The target is a protein containing a DUF3168 domain, and the binder is an antibody Fv.

Target: MTLQRLKDLLLTITPSVFHYEPPDGQTGSYLVWAEDGESDAVHADGEKVECAITGTIDYFTTTENDPVVKQIETALDSYDGLAWYMNSIQNEKDTGYIHYEWIFEIDGAEEGEDDG

Starting VH and VL, each numbered sequentially: VH: QVQLQQPGADLVRPGVSVKLSCKASGYTFTNYRMNWVKQRPGQGLEWIGMIKPRLGTTRLSQKFKDKATLTVDKSSSTAYMQLSSPTSEDSAVYYCARPGRTPYSLQYWGQGTLVTVSA VL: DIVLTQSPASLTVSLGQRATISCRASKSVTVGSFILLEWYQQKPGQPPKLLIYRASRLASGIPARFSGSGSRTDFTLTINPVEADDVATYYCQQNVPGLATFGGGTKLEIK

The predicted pose of the binder on its target:
């Protein structure tokens, strides 16, 4: 549920949300999300509280001061159990895109639960 | 099982660009960033930059922005770093390194390539 | 660029004693709940080896006698007890925002 929840959250912002990479010929602004390919972050039986899912969200836009950037950050803030930070903002000369990258970590698979 | 294979040495003439390789095995190459780190003899570590193989996007430190170019060949699971216009200041060991569970902690390292820029 | 200043530049300790290595950042390396500071060990002729990530978490296969602590700008690597295999140079590293830098290194020797 953790990664599906992230995908669904991003889809509330834009329909152009892709897992791993965009399709060939993608135009306009788009989001890419991917987990880091951790070998056992979600599958460790009895070890869930010691495992986390990490990954990236990449947003590509030709719009300067794109308001979608803040919408992404607001959406990520609404996900209890997800921590994030802005890792980079770069102008990609070859494509003309402004490329935003966030790193995220979703702790444990257990969100909102605190036994004290 | 994660392995990053680098040639042990490369002898380079001044001004002749060199392309260093880092062949990855034991994991899905496109799922992880590849980082490059420089170490001059008797000196500390310097981060050069990284590349995300799936997207082809890169980030370089300001010092290396005009010195290094990072590329990948996804079909051979190989990362490359090209040094332009080498000088004696570029003589160093160059490591490739891959993150572990976080995108910024460098868990797996190649053995390094010793680049010697001869007069 | 964030500058990491390590101290001391070298230290000598007896086997079985505690070694403490400091890393000070010119700006905070804490972003939200993330502490983006790592420690590495490097022995001569070898690549660096990750010891600690996120300031205090042990990397895979690292013995518990290594520990890290600190926040924002001030960080410490502690080795307790020091063993002969710990002769090496130790580096801190930060990655905020996405531009990594290393400290100058601290050389540990056994007397």
């Amino acid at each position: 549920m953790t990664l599906q929840r992230l995908k669904d959250l991003l889809l509330t912002i834009t329909p152009s949300v892709f897992h791993y990479e965009p399709p060939d010929g993608q135009t306009g602004s788009y989001l890419v999300w991917a987990e880091d390919g951790e070998s056992d972050a979600v599958h460790a039986d009895g070890e869930k509280v010691e495992c986390a899912i990490t990954g990236t969200i990449d947003y590509f836009t030709t719009t300067e001061n794109d308001p979608v950037v803040k919408q992404i950050e607001t959406a990520l803030d609404s996900y209890d159990g997800l921590a994030w930070y802005m890792n980079s903002i770069q102008n990609e000369k070859d494509t003309g895109y402004i490329h935003y990258e966030w790193i995220f970590e979703i702790d444990g698979a257990e969100e909102g639960e605190d036994d004290g | 099982q994660v392995q990053l294979q680098q040639p042990g040495a490369d002898l380079v003439r001044p001004g002749v660009s060199v392309k260093l390789s880092c062949k990855a095995s034991g994991y899905t190459f496109t799922n992880y960033r590849m980082n490059w780190v420089k170490q001059r003899p008797g000196q500390g570590l310097e981060w050069i930059g990284m590349i995300k193989p799936r997207l082809g996007t890169t980030r370089l430190s300001q010092k290396f922005k005009d010195k290094a170019t990072l590329t990948v060949d996804k079909s051979s699971s190989t990362a490359y770093m090209q040094l332009s216009s080498p000088t004696s200041e570029d003589s160093a060991v160059y490591y490739c390194a891959r993150p572990g569970r976080t995108p910024y902690s460098l868990q797996y390292w190649g053995q390094g390539t010793l680049v010697t820029v001869s007069a | 660029d964030i500058v990491l200043t390590q101290s001391p530049a070298s230290l000598t300790v007896s086997l079985g004693q505690r070694a403490t290595i400091s890393c000070r950042a010119s700006k905070s390396v804490t972003v939200g709940s993330f502490i983006l500071l790592e420690w590495y060990q490097q022995k001569p002729g070898q690549p660096p080896k990750l010891l600690i990530y996120r300031a205090s978490r042990l990397a895979s296969g690292i013995p518990a006698r290594f520990s890290g602590s600190g926040s924002r700008t001030d960080f410490t690597l502690t080795i307790n007890p020091v063993e002969a295999d710990d002769v090496a140079t130790y580096y801190c590293q930060q990655n905020v925002p996405g531009l990594a830098t290393f400290g100058g290194g601290t050389k540990l020797e056994i007397k």

Structures and binding effects alike are computed; they are plausible, but nothing here is measured.

The first variant carries VH Arg33Pro. Arg33 sits in CDR-H1 and forms a salt bridge with the target's Glu101. The replacement likely disfavors complex formation, and the predicted loss is large, so the starting design remains the running best. The new proline has no confidently predicted position. It carries no charge to pair with Glu101, which probably accounts for much of the loss.

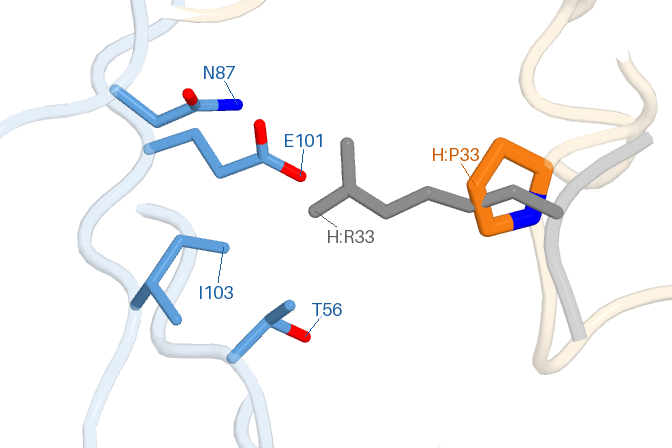
VH Arg33Pro, with the old side chain in gray, the new one in orange and target residues Thr56, Asn87, Glu101 and Ile103 in blue. Dashes in these pictures mark polar contacts in a single prediction; some don't hold up in repeat predictions, and the text doesn't count them.

The next variant carries VH Tyr104Asn, in CDR-H3. Tyr104 makes only slight contact with the target's Tyr85. The predicted binding outcome, with the running best as the point of comparison, is a gain, and this variant becomes the new running best. Asn104 hydrogen-bonds to Tyr85. Elsewhere, VH Tyr32 now also contacts the target's Glu38, and VH Arg98 forms a salt bridge with it. A smaller, polar side chain seems to suit this spot better than a large aromatic one.

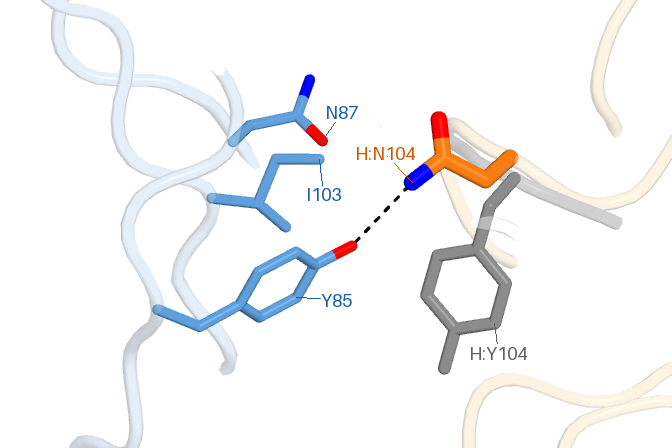
VH Tyr104Asn beside target residues Tyr85, Asn87 and Ile103.

VH Leu55Ile/Arg98Gly changes CDR-H2 and CDR-H3 together. Leu55 lies against the target's Glu21 and Asp58, while Arg98 holds the salt bridge to Glu38. After the two replacements, the affinity for the target is predicted to be much lower, and the running best stands. The whole binding pose shifts. Ile55 grazes Phe60, Glu92 and His99 of the target, and Gly98 has no lasting contact. VH Thr57 also loses Phe60. Glycine cannot supply the charge that pairs with Glu38, but the loss cannot be divided between the two replacements.

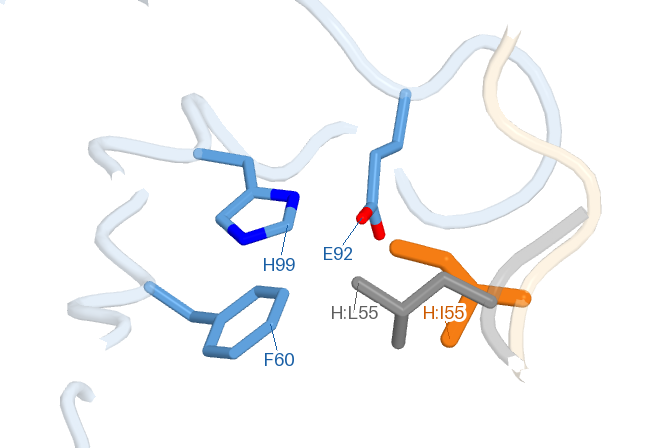
VH Leu55Ile, with the old binder laid onto the new pose, near target residues Phe60, Glu92 and His99.

VH Arg54Phe is a single replacement in CDR-H2, where Arg54 rests against the target's Tyr20 and Glu21. It likely disfavors complex formation, by a plain margin, and is not carried forward. Phe54 keeps Glu21 but gives up Tyr20, and VH Tyr32 loses Glu38. New contacts appear too, including a hydrogen bond from VH Thr57 to the target's Glu92, yet they do not appear to compensate. Phenylalanine lacks the positive charge that would suit an acidic neighbor such as Glu21.

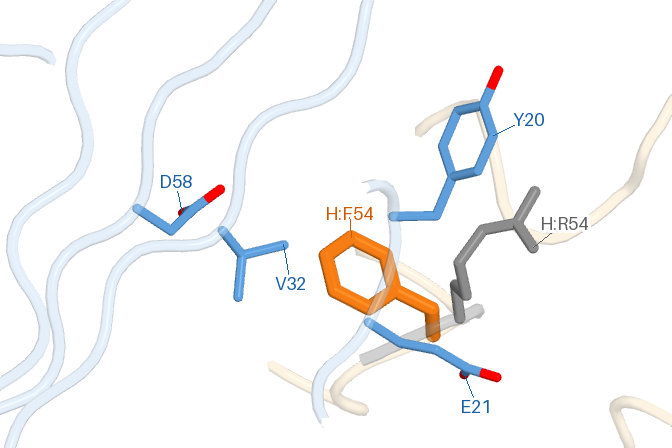
VH Arg54Phe near target residues Tyr20, Glu21, Val32 and Asp58.

VH Tyr32Trp/Thr57Asn pairs a CDR-H1 replacement with one in CDR-H2. Tyr32 covers the target's Gly37 and Glu38; Thr57 touches Phe60 and His99. The predicted binding outcome, measured against the running best, is a large loss, and the running best is kept. Trp32 retains both neighbors and adds Asp36, whereas Asn57 keeps only a faint touch on His99. Asparagine is more polar than threonine and may suit Phe60 less well, though the tryptophan cannot be cleared of blame.

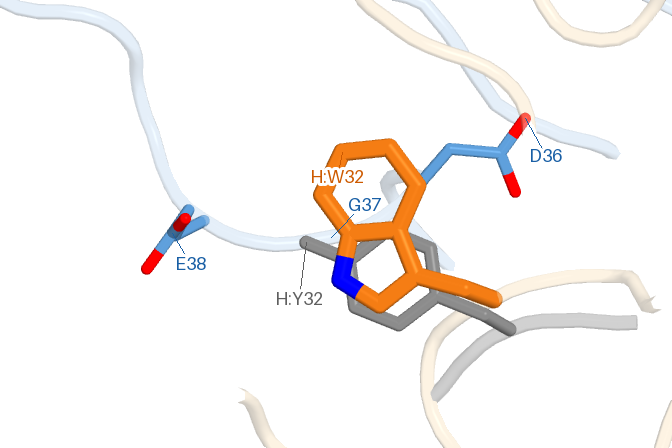
VH Tyr32Trp over target residues Asp36, Gly37 and Glu38.

VH Arg59Asn/VL Pro97Arg acts on both chains. VH Arg59, in CDR-H2, lies along the target's Ser88 and Gln90; VL Pro97, in CDR-L3, lightly touches Met86, Asn87 and Ser88. After these replacements, the affinity for the target is predicted to be about the same, and the running best does not change. Asn59 keeps Gln90 but not Ser88, and Arg97 adds only a light touch on Ile89. The salt bridge between VH Arg98 and Glu38 disappears. Asparagine, still polar, may be an adequate partner for Gln90, or two opposing effects may cancel.

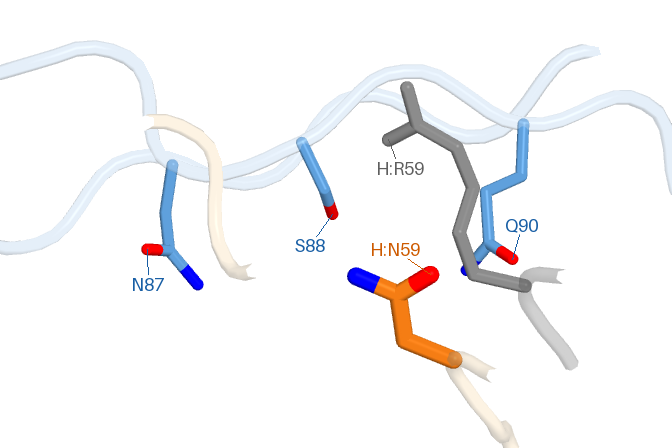
VH Arg59Asn beside target residues Asn87, Ser88 and Gln90.

VH Arg33Asn/Pro103Arg removes one arginine and introduces another. In the running best, Arg33 forms salt bridges with the target's Asp36 and Glu101, and Pro103, in CDR-H3, packs against Thr54 and Ile103. The pair likely disfavors complex formation, with a large predicted loss, and is dropped. Asn33 finds no stable partner. Arg103 gains a salt bridge with Asp36 and contact with Thr56, but VH Arg98 loses its bridge to Glu38. An uncharged residue at 33 probably leaves Glu101 poorly matched, as with proline there.

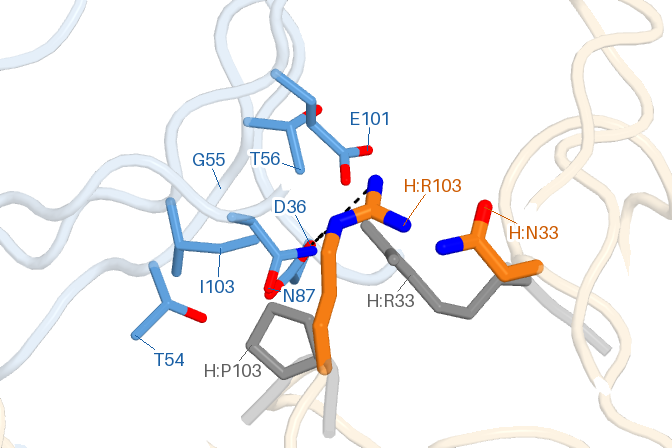
VH Arg33Asn and Pro103Arg among target residues Asp36, Thr54, Gly55, Thr56, Asn87, Glu101 and Ile103.

VH Tyr32His/VL Pro97Asp returns to two positions already seen. Tyr32 packs on the target's Gly37 and Glu38, and Pro97 again has only light contact with Met86, Asn87 and Ser88. The predicted binding outcome, next to the running best, is a large gain, and this variant becomes the new running best. His32 keeps Gly37 but releases Glu38, Asp97 grazes Asn87 and Ser88, and VH Arg59 adds a hydrogen bond to Gln90. VH Asn104 loses its bond to Tyr85. These modest changes do not explain so large a gain, and neither replacement can be credited alone.

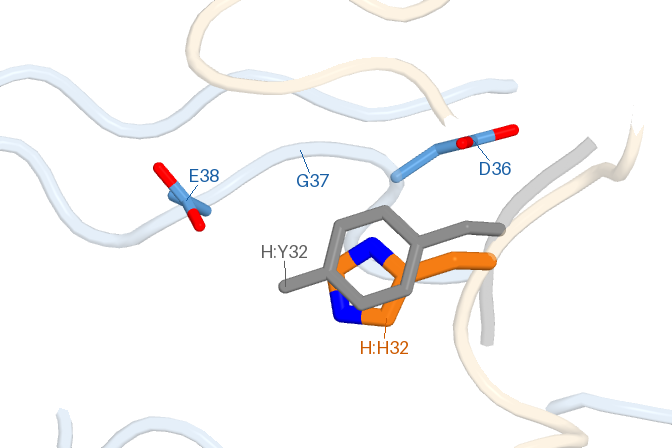
VH Tyr32His near target residues Asp36, Gly37 and Glu38.

VH Pro103His/VL Phe34Trp alters CDR-H3 and CDR-L1. Pro103 now touches the target's Asp36, Thr54 and Ile103; Phe34 packs among Ala83, Trp84, Tyr85 and Glu105. After the change, the affinity for the target is predicted to be lower, and the running best holds. Trp34 keeps all four of its neighbors. His103 hydrogen-bonds to Asp36 but leaves Thr54, while VH Arg33 loses its salt bridge with Asp36 and VH Gly100 its backbone pairing with Glu38. Tryptophan preserves the aromatic contact, so suspicion falls more on position 103, without proof.

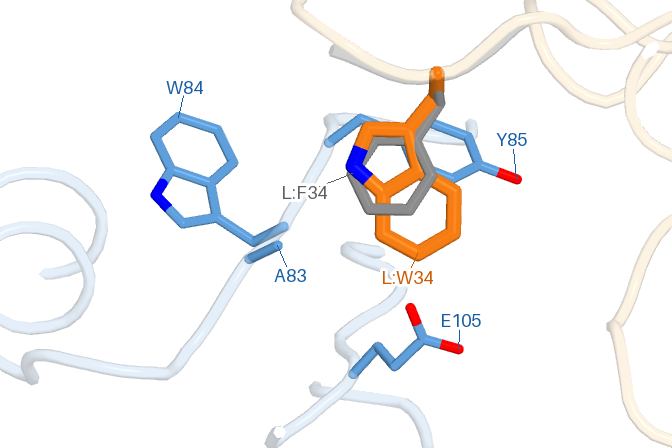
VL Phe34Trp among target residues Ala83, Trp84, Tyr85 and Glu105.

VH Arg98Ser/VL Gly98Trp affects both CDR3 loops. VH Arg98 forms a salt bridge with the target's Glu38, and VL Gly98 pairs backbone to backbone with Asn87. The double replacement likely disfavors complex formation, again by a large predicted margin, and is not kept. Neither new side chain is placed with confidence. Serine has no charge to offer Glu38, and tryptophan's bulk may be hard to fit where a bare glycine meets the target.

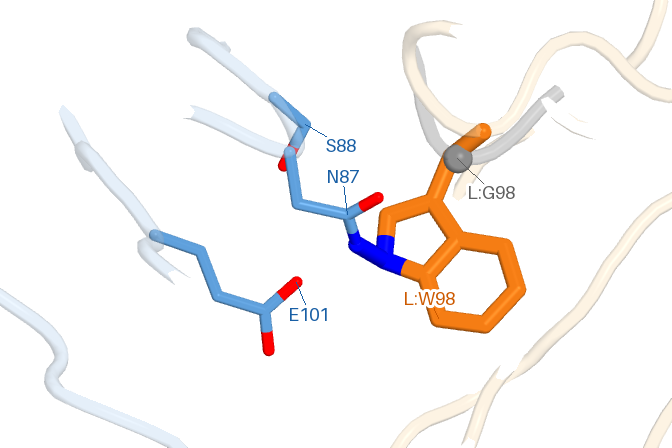
VL Gly98Trp near target residues Asn87, Ser88 and Glu101.

VH Tyr108Lys/VL Leu36Ala removes two larger side chains. Tyr108, in CDR-H3, both hydrogen-bonds to and packs on the target's Glu38; Leu36, in CDR-L1, packs on Tyr85. The predicted binding outcome, relative to the running best, is a large loss, so the running best stays in place. Neither Lys108 nor Ala36 keeps a lasting contact, and VH Arg33 loses Asp36. Alanine is probably too small to replace leucine against Tyr85. Lysine's charge is opposite to that of Glu38, but that alone does not secure a contact.

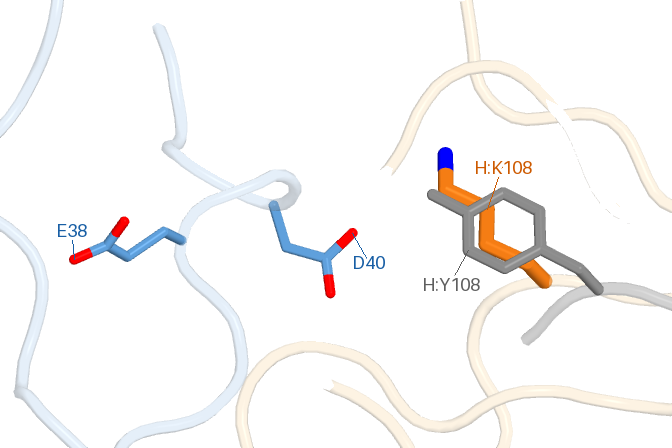
VH Tyr108Lys beside target residues Glu38 and Asp40.

VH Leu55Asn/Arg98His revisits an earlier pair of positions. Leu55 now packs against the target's Glu21, Val32 and Asp58, and Arg98 still bridges to Glu38. After these replacements, the affinity for the target is predicted to be much lower, and the running best is unchanged. Asn55 merely brushes Phe60, and His98 holds nothing steadily. VH Arg33 loses its bridge to Asp36, and VH Thr57 its contact with Phe60. Asparagine is probably too polar to replace leucine beside Val32, though His98 may contribute to the loss.

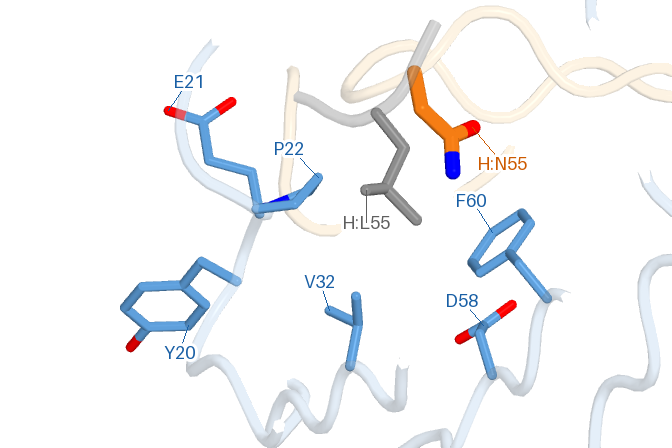
VH Leu55Asn among target residues Tyr20, Glu21, Pro22, Val32, Asp58 and Phe60.

VH Leu55Trp/VL Arg54Lys tries a large side chain at the same CDR-H2 position, where leucine meets the target's Glu21, Val32 and Asp58. VL Arg54, in CDR-L2, forms a salt bridge with Glu105. The pair likely disfavors complex formation, with a large predicted loss, and goes no further. Trp55 keeps Val32 and Asp58 and adds Phe60 and His99, but nearby VH Thr57 loses Phe60 and VH Arg33 loses Asp36. Lys54 preserves the charge and the salt bridge, so tryptophan's bulk is the likelier problem.

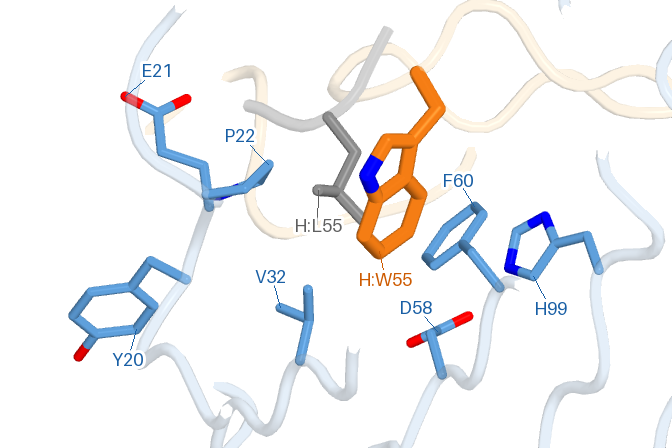
VH Leu55Trp among target residues Tyr20, Glu21, Pro22, Val32, Asp58, Phe60 and His99.

VH Arg59Ser/Pro103Met changes CDR-H2 and CDR-H3. Arg59 packs on the target's Ser88 and Gln90 and hydrogen-bonds to Gln90; Pro103 touches Asp36, Thr54 and Ile103. The predicted binding outcome, compared with the running best, is a loss, and the variant is set aside. Ser59 barely reaches Gln90. Met103 shifts to Gly55, Thr56 and Ile103, while VH Arg33 loses Asp36 and VH Gly100 its backbone pairing with Glu38. Serine is probably too short to do arginine's work, but methionine may share the cost.

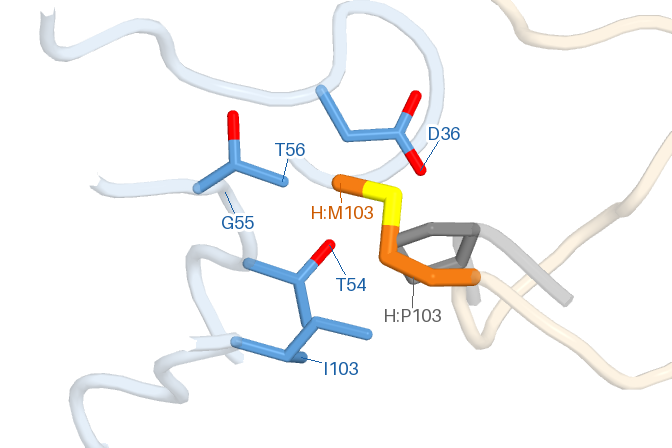
VH Pro103Met near target residues Asp36, Thr54, Gly55, Thr56 and Ile103.

VH Asn31Arg/VL Gly32Arg places an arginine in the first CDR of each chain. Asn31 has slight contact with the target's Tyr20, Glu35 and Asp36, and Gly32 has no steady contact. After both replacements, the affinity for the target is predicted to be higher, and the variant becomes the new running best. VH Arg31 packs on and hydrogen-bonds to Tyr20. VL Arg32 forms a salt bridge with Asp77, hydrogen-bonds to the backbone of Trp84 and packs on Trp84 and Tyr85. The opposite charges of Arg32 and Asp77 probably help, though the two arginines are not tested apart.

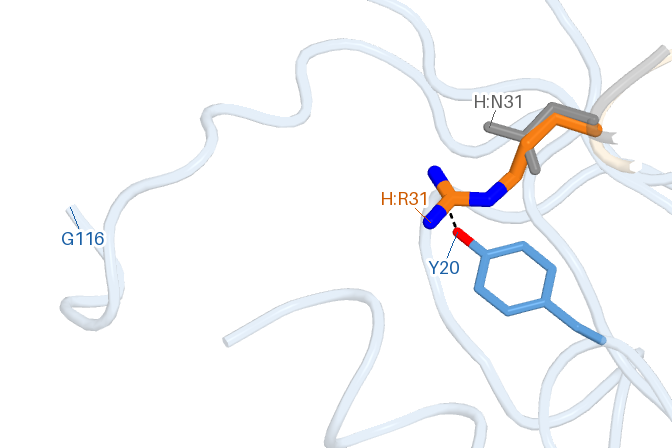
VH Asn31Arg near target residues Tyr20 and Gly116.

This variant is the overall best, predicted to bind far better than the starting design. It carries Asn31Arg, Tyr32His and Tyr104Asn in VH, and Gly32Arg and Pro97Asp in VL.

Final VH and VL: VH: QVQLQQPGADLVRPGVSVKLSCKASGYTFTRHRMNWVKQRPGQGLEWIGMIKPRLGTTRLSQKFKDKATLTVDKSSSTAYMQLSSPTSEDSAVYYCARPGRTPNSLQYWGQGTLVTVSA VL: DIVLTQSPASLTVSLGQRATISCRASKSVTVRSFILLEWYQQKPGQPPKLLIYRASRLASGIPARFSGSGSRTDFTLTINPVEADDVATYYCQQNVDGLATFGGGTKLEIK

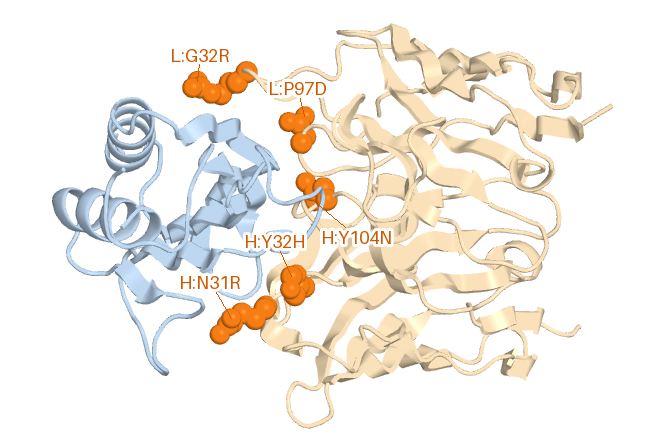
The whole final complex, with the target pale blue, the binder pale orange and the side chains that differ from the start shown as orange spheres.

The predictions favor a binder that answers this target's acidic surface with well-placed positive charge. VH Arg33, facing Asp36 and Glu101, is the clearest case: proline alone costs a great deal, and asparagine fares no better in a pair. VH Arg54 is also worth keeping over phenylalanine. VH Arg98 faces Glu38, and glycine, serine and histidine all appear in poor variants, but always with a partner, and its bridge can vanish without a predicted penalty.

VH position 55 seems to want leucine: isoleucine, asparagine and tryptophan all accompany large losses, though never alone. Proline looks safest at VH 103, with the same caution. VH 104 favors a small polar residue over tyrosine. VH 59 may tolerate asparagine better than serine, and VH 32 appears to accept histidine more readily than tryptophan.

On VL, the predictions support arginine at 32 near Asp77, a positive charge at 54 for Glu105, an aromatic at 34, leucine at 36 and glycine at 98, though all of these were tested only in pairs. What to avoid is removing charge opposite the acidic residues, or forcing bulk into VH 55 or VL 98.